Scientist: The target is a ParE-like toxin domain-containing protein.

Target sequence: MNVKFNNAPLWITEKALALLSQFSNSRVIPRRVKNKPLLTLRVNKRWHLLSHNGGKDWQLLTHNDYRNIITQQPEAK

Starting minibinder: NEEEGPGDLSPYSPKSQKRVRKANRRFRKALNAYRASEGSSSKKHARAFDRLVRAARKRLKVARKAIRLARAANQ

Computed backbone of the complex, before any changes:
Amino acid sequence: MNVKFNNAPLWITEKALALLSQFSNSRVIPRRVKNKPLLTLRVNKRWHLLSHNGGKDWQLLTHNDYRNIITQQPEAK
Amino acid sequence: NEEEGPGDLSPYSPKSQKRVRKANRRFRKALNAYRASEGSSSKKHARAFDRLVRAARKRLKVARKAIRLARAANQ
């Protein structure tokens, strides 16, 4: 599993890692972005984890970057 | 509600400050090792990730305890 942390604050990075550990242990189910081939885990109001490849790799994004990506992605079939 | 990050330690007890600083050092070390394991075997990279997750969980636990103790001491 590869994770891009994008210079997030240290405590946000820690919470993201805890969520990804829970995902790996099937203790949390990521949300699928409606009509998009994207999985997401919410860290808090300002930070999100996003996967383009079914949870194999993740990136940690601000809310603004997350919204820009999900509004620009082509819809899933 | 958002959880408060590990910012300025001055309001915490000396024991809590020491524990948080130790956990911070361990977390930064594990993060650097994880980054350095990019391009290594998948097994090495996965082990570095597991160690990073454990260090992150420990740091969060230590920080939450420090906050609880500081709040109790201010009552």

Every structure here is modelled, and every effect on binding is a prediction rather than a measurement.

What does isoleucine in place of Ala56, in the binder's second helix, do to binding?

Colleague: It weakens predicted binding. Ala56 sits against the target's Glu14 and Leu17, and the mutant has no reliable bound arrangement. A side chain that branches so near the backbone may fit poorly here.

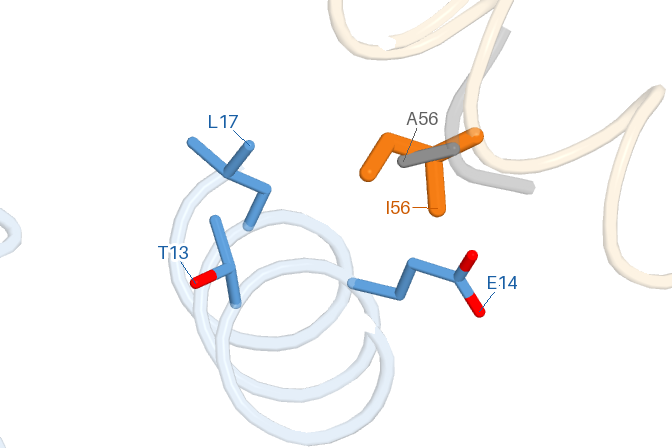
Isoleucine (orange) in place of the binder's Ala56 (gray), with target Thr13, Glu14 and Leu17 (blue). The close-ups each come from a single predicted structure, whose polar contacts are dashed; the discussion ignores those that don't recur across predictions.

Scientist: With arginine in place of Ala56, does the mutant bind more tightly than the incumbent, our best design so far?

Colleague: No, predicted binding is essentially unchanged, so the starting design stays. Arginine forms a salt bridge with target Glu14 and contacts Leu17 and Ala18, but the binder shifts: its Leu31 reaches target Thr13, while its Tyr34 loses a hydrogen bond to target Met1. Arginine's flexibility may make it easier to accommodate than isoleucine.

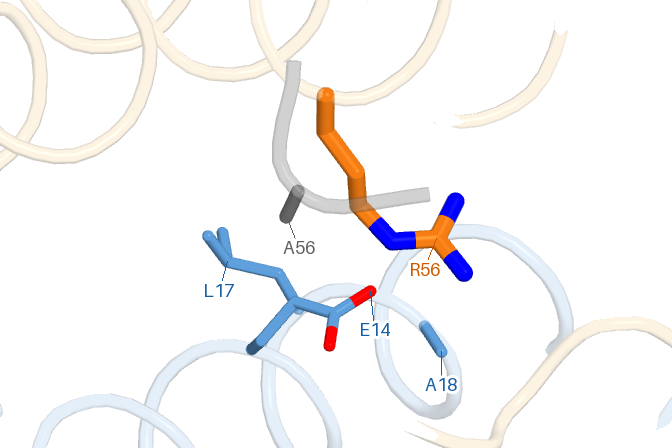
Arginine in place of Ala56, with target Glu14, Leu17 and Ala18.

Scientist: How does predicted affinity change with tryptophan in place of Glu2, in the binder's opening loop?

Colleague: It holds steady. Glu2 has no lasting contact, whereas tryptophan lies against target Phe5, Asn7 and Thr13, with no evident benefit.

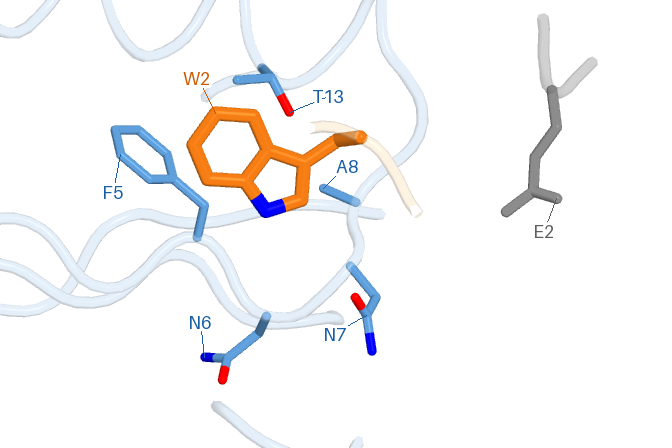
Tryptophan in place of Glu2, with target Phe5, Asn7 and Thr13 and the old binder overlaid on the new pose.

Scientist: What should aspartate in place of the binder's Glu3 do to complex formation?

Colleague: It is predicted to leave it unaffected. This loop residue trades a glancing contact with target Trp11 for contact with Lys15, keeping its negative charge.

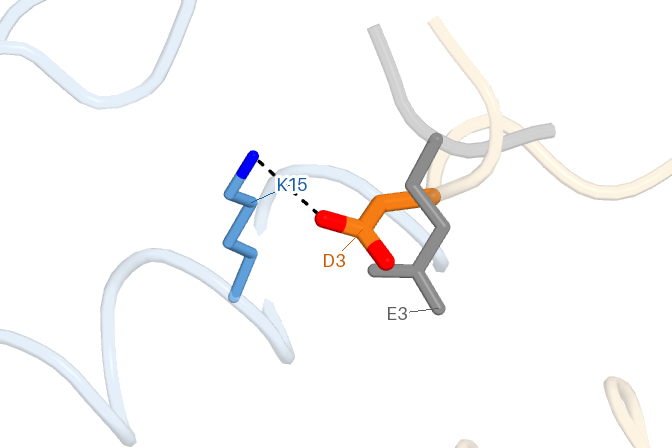
Aspartate in place of Glu3, with target Lys15.

Scientist: What does serine in place of Gly5, in the same loop, do to binding?

Colleague: Nothing notable; predicted binding holds steady. Both residues only graze target Trp11.

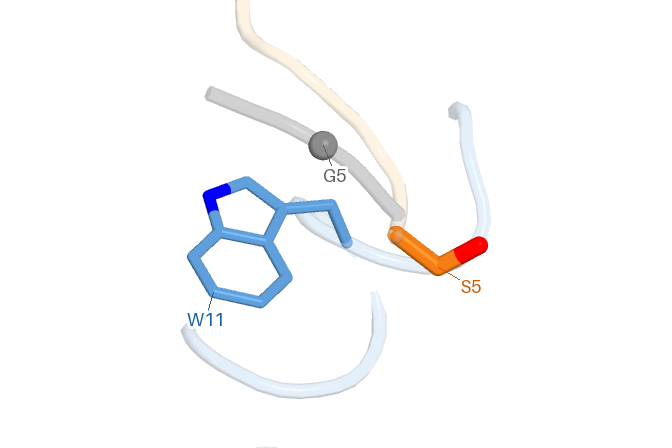
Serine in place of Gly5, with target Trp11 and the old binder overlaid on the new pose.

Scientist: Does phenylalanine in place of Leu52, in the binder's second helix, give tighter binding than the incumbent?

Colleague: No; predicted binding is weaker. Leu52 rests against target Leu17, and the mutant cannot be placed with confidence. Both side chains are hydrophobic, so the larger, rigid ring may be the problem.

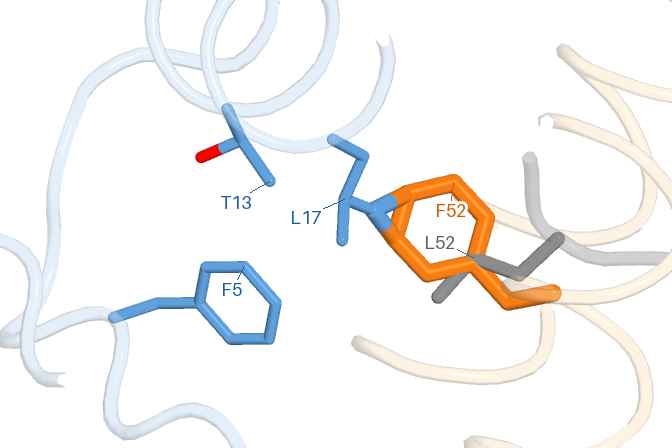
Phenylalanine in place of Leu52, with target Phe5, Thr13 and Leu17.

Scientist: Describe the change in predicted affinity with glutamine in place of the binder's Glu3.

Colleague: It holds steady. Glutamine makes fuller contact with target Trp11 than glutamate does. Since a neutral side chain fares like either acid, charge seems unimportant at this loop position.

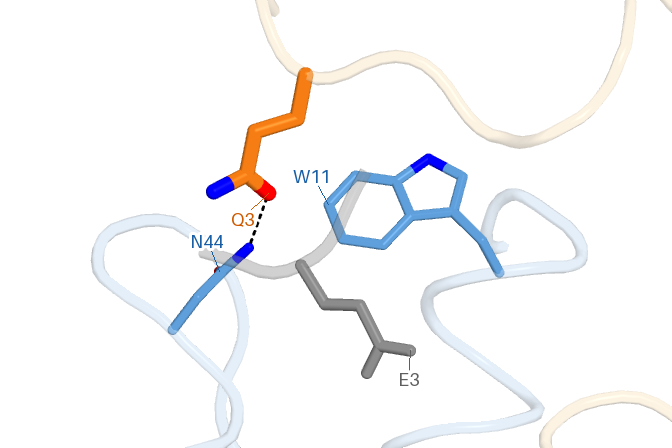
Glutamine in place of Glu3, with target Trp11 and Asn44 and the old binder overlaid on the new pose.

Scientist: How should aspartate in place of Gly7, in that loop, affect complex formation?

Colleague: It is predicted to favor it, and this mutant becomes the incumbent. Neither residue holds a steady contact, but elsewhere binder Phe27 meets target Thr13, binder Arg35 hydrogen-bonds to the backbone of target Asn6, and the backbone of binder Leu60 hydrogen-bonds to target Glu14. Replacing flexible glycine may help indirectly by restricting the loop.

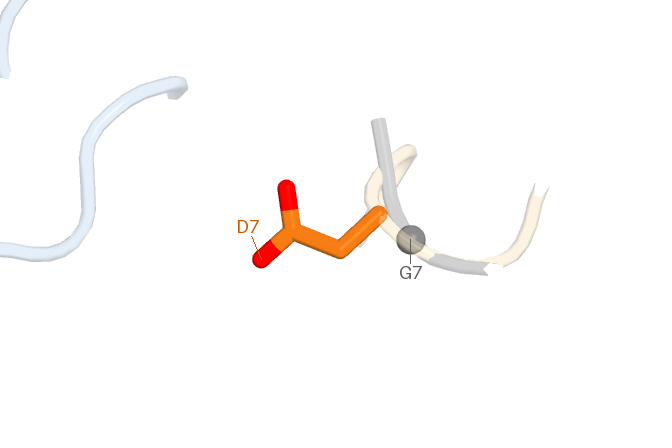
Aspartate in place of Gly7, with no target residue close enough to draw.

Scientist: What does asparagine in place of Arg28, in the binder's first helix, do to binding?

Colleague: It weakens predicted binding. Arg28 leans on target Leu10, and the mutant yields no dependable complex. Asparagine lacks arginine's long hydrocarbon stem and suits helices less well; either could matter.

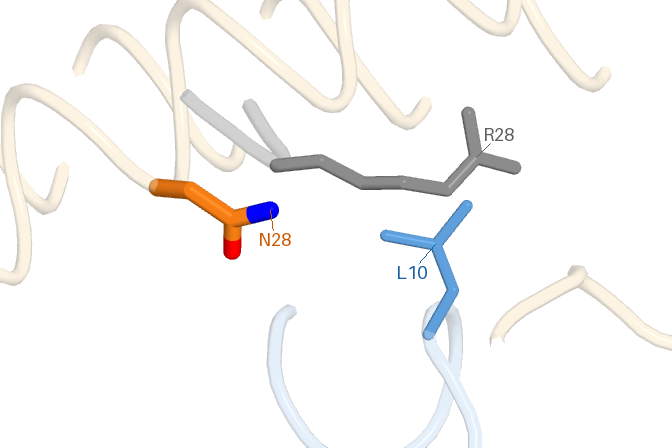
Asparagine in place of Arg28, with target Leu10.

Scientist: With lysine in place of Leu60, in its second helix, does the binder hold more tightly than the incumbent?

Colleague: Yes, it is predicted to bind far more tightly, and the mutation is kept. Like leucine, lysine lies against target Glu14 and hydrogen-bonds to it through the backbone. Nearby, binder Arg59 moves its packing from target Glu14 to Trp11. A positive charge plausibly suits the acidic Glu14, though these small contact changes don't explain so large a gain.

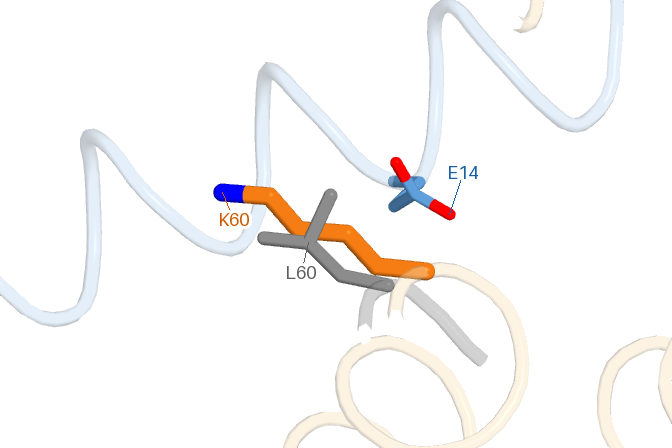
Lysine in place of Leu60, with target Glu14.

Scientist: How does predicted affinity respond to proline in place of Tyr34, in the binder's first helix?

Colleague: It falls. Tyrosine hydrogen-bonds to the backbone of target Met1 and Val3 and presses against Phe5; proline keeps none of this and may distort the helix. Binder Arg35 also loses its bond to target Asn6. New contacts from binder Phe49 to target Leu20 and Ser21 apparently don't compensate.

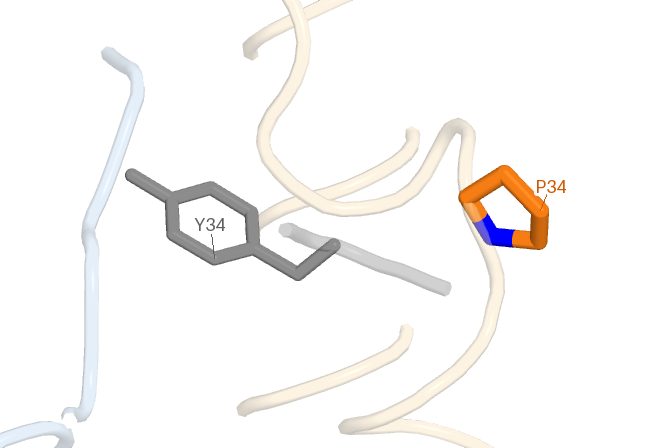
Proline in place of Tyr34, with the old binder overlaid on the new pose and no target residue close enough to draw.

Scientist: Predict the effect on complex formation of proline in place of the binder's Glu4.

Colleague: It is expected to be unaffected. Either residue merely brushes target Trp11, and this part of the loop seems to tolerate a stiffer backbone.

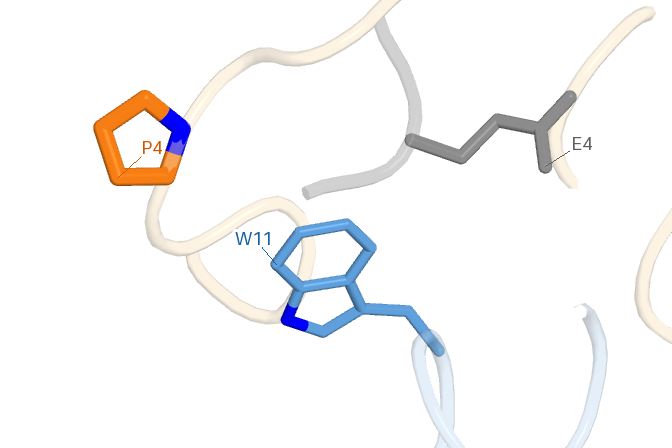
Proline in place of Glu4, with target Trp11 and the old binder overlaid on the new pose.

Scientist: What does serine in place of Pro6, further along that loop, do to binding?

Colleague: It strengthens predicted binding, giving a new incumbent. Serine, like proline, only skims target Trp11. However, binder Asp7 now contacts target Leu10 and hydrogen-bonds to its backbone, and binder Glu3 reaches target Lys45. A small, less constrained residue may let its neighbors settle onto the target.

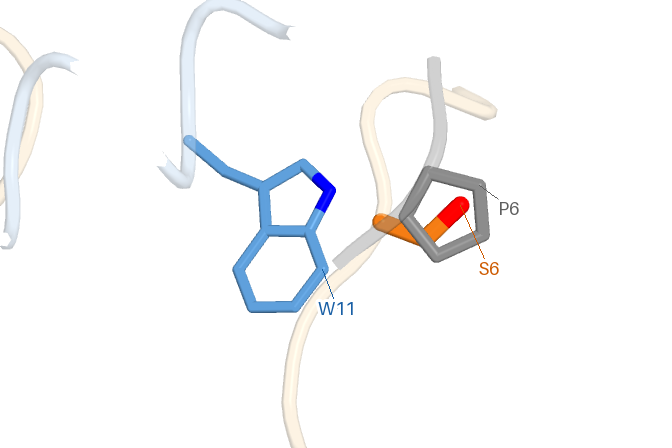
Serine in place of Pro6, with target Trp11.

Scientist: Does isoleucine in place of that Ser6 give tighter binding than the incumbent?

Colleague: No; modelled binding is weaker, so serine stays. Isoleucine loses the light touch on target Trp11, and the contacts just gained by binder Glu3 and Asp7 vanish. This again suggests that the loop prefers a small, adaptable residue here.

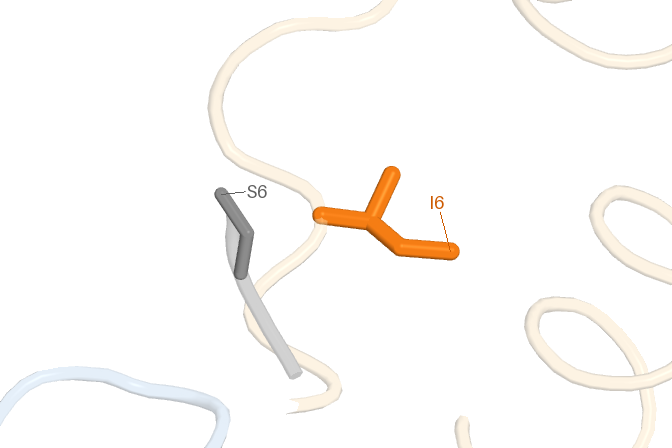
Isoleucine in place of Ser6, with the old binder overlaid on the new pose and no target residue close enough to draw.

Scientist: What happens to predicted affinity with threonine in place of Arg35, in the binder's first helix?

Colleague: It holds steady. Threonine gives up arginine's hydrogen bond to the backbone of target Asn6 without replacing it, so that bond appears dispensable.

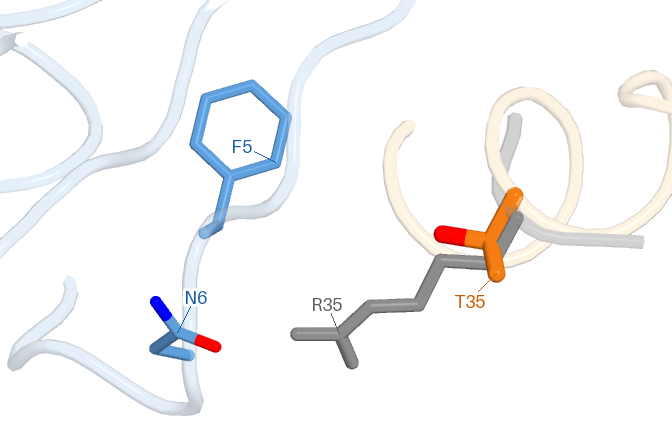
Threonine in place of Arg35, with target Phe5 and Asn6.

Scientist: How should phenylalanine in place of the binder's Tyr34 affect complex formation?

Colleague: It is predicted to make little difference. Without the hydroxyl, the hydrogen bonds to target Met1 and Val3 go, but the ring nestles against Val3 and Phe5. Binder Asp7, Glu38 and Val53 gain contacts with target Pro9, Asn2 and Ser21, respectively. Taken with the proline mutant, this suggests that the ring matters more than the hydroxyl.

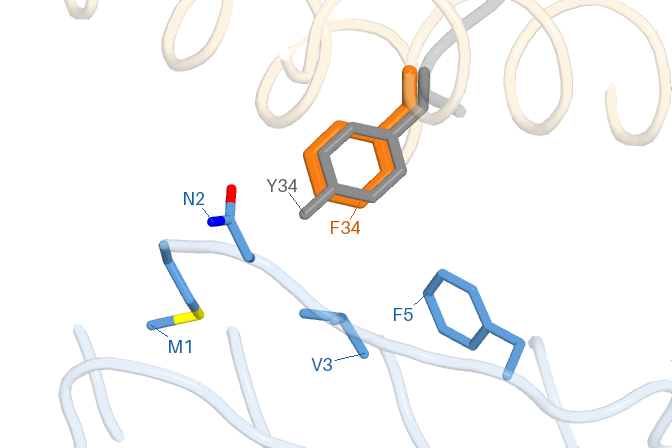
Phenylalanine in place of Tyr34, with target Met1, Asn2, Val3 and Phe5.

Scientist: What does glutamine in place of the binder's Arg35 do to binding?

Colleague: Nothing notable is predicted. Glutamine loses the bond to target Asn6 and only grazes Phe5. As with threonine, the loss seems to cost little.

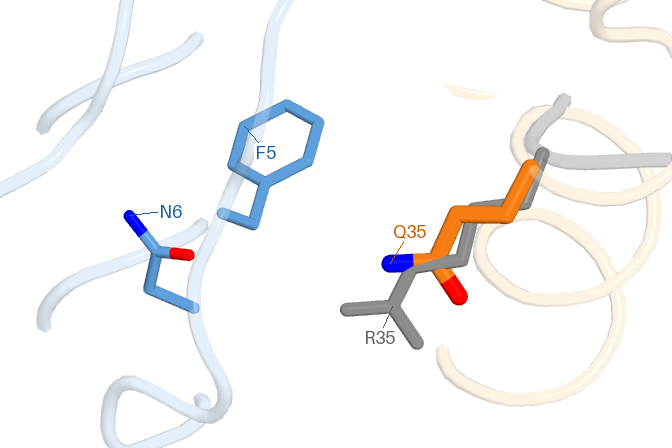
Glutamine in place of Arg35, with target Phe5 and Asn6.

Scientist: With aspartate in place of Glu4, in its loop, does the binder hold more tightly than the incumbent?

Colleague: No, computed binding is essentially unchanged. The shorter acid loses a faint contact with target Trp11 that probably contributes little.

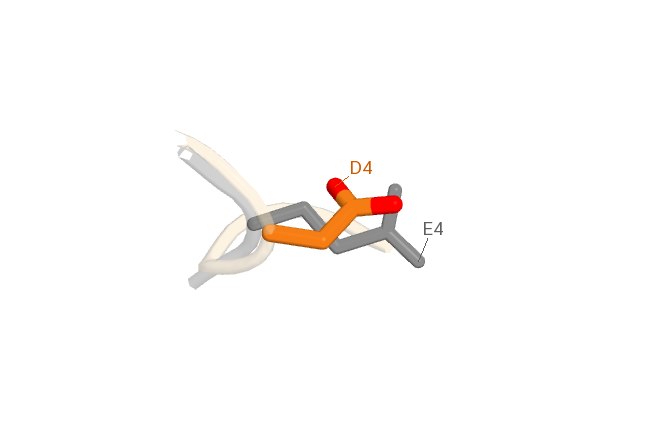
Aspartate in place of Glu4, with no target residue close enough to draw.

Scientist: Describe the change in predicted affinity with phenylalanine in place of Arg28, in the binder's first helix.

Colleague: It falls sharply. Phenylalanine fails to keep arginine's contact with target Leu10, and binder Glu3 parts from target Lys45. With asparagine also faring worse, the position seems to need arginine's reach, flexibility or charge.

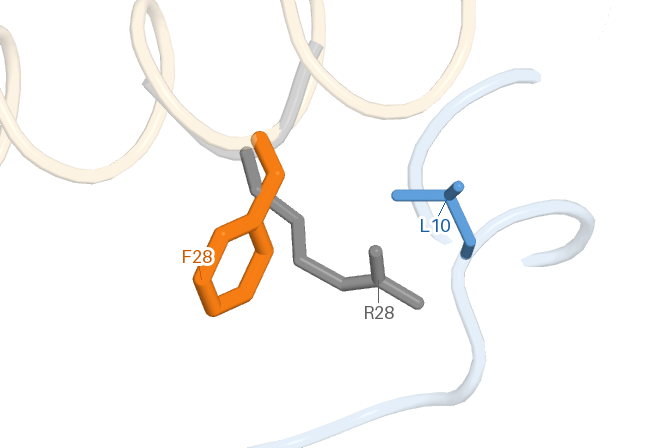
Phenylalanine in place of Arg28, with target Leu10.

Scientist: Which design ranks best overall?

Colleague: The one with serine in place of Pro6, aspartate in place of Gly7 and lysine in place of Leu60. It is predicted to bind far better than the start, with a confidently modelled interface.

Its sequence: NEEEGSDDLSPYSPKSQKRVRKANRRFRKALNAYRASEGSSSKKHARAFDRLVRAARKRKKVARKAIRLARAANQ

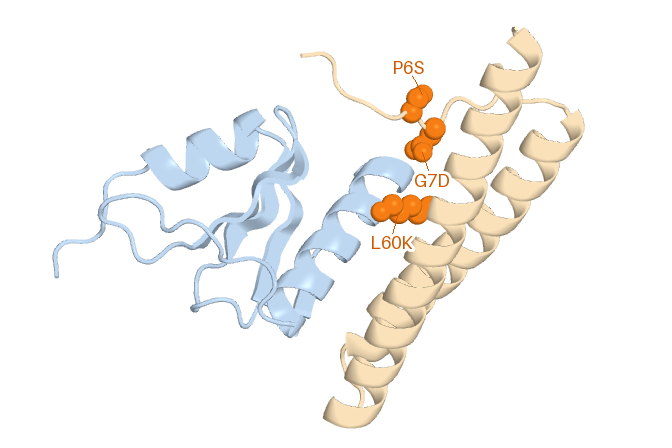
The final complex, with the target pale blue, the binder pale orange and side chains that differ from the start as orange spheres.

Scientist: What does this target want from a binder?

Colleague: The predictions favor a hydrophobic face, made of binder Phe27, Leu31, Tyr34, Phe49, Leu52 and Ala56, over target Phe5, Leu10 and Leu17. They favor positive charge beside target Glu14, where binder Arg59 forms a salt bridge and Lys60 brings the largest predicted gain. Binder His45 and Arg57 hydrogen-bond to target Asn2 and Ser21, though no mutant tests their importance.

Within the binder, the models prefer an aromatic ring at 34, arginine at 28, leucine at 52, and small Ser6 beside Asp7, which hydrogen-bonds to the backbone of target Leu10 and Trp11. Binder positions 2 to 5 and 35 tolerate the mutations tried. The predictions argue against isoleucine at 6 or 56, phenylalanine at 28 or 52, asparagine at 28 and proline at 34.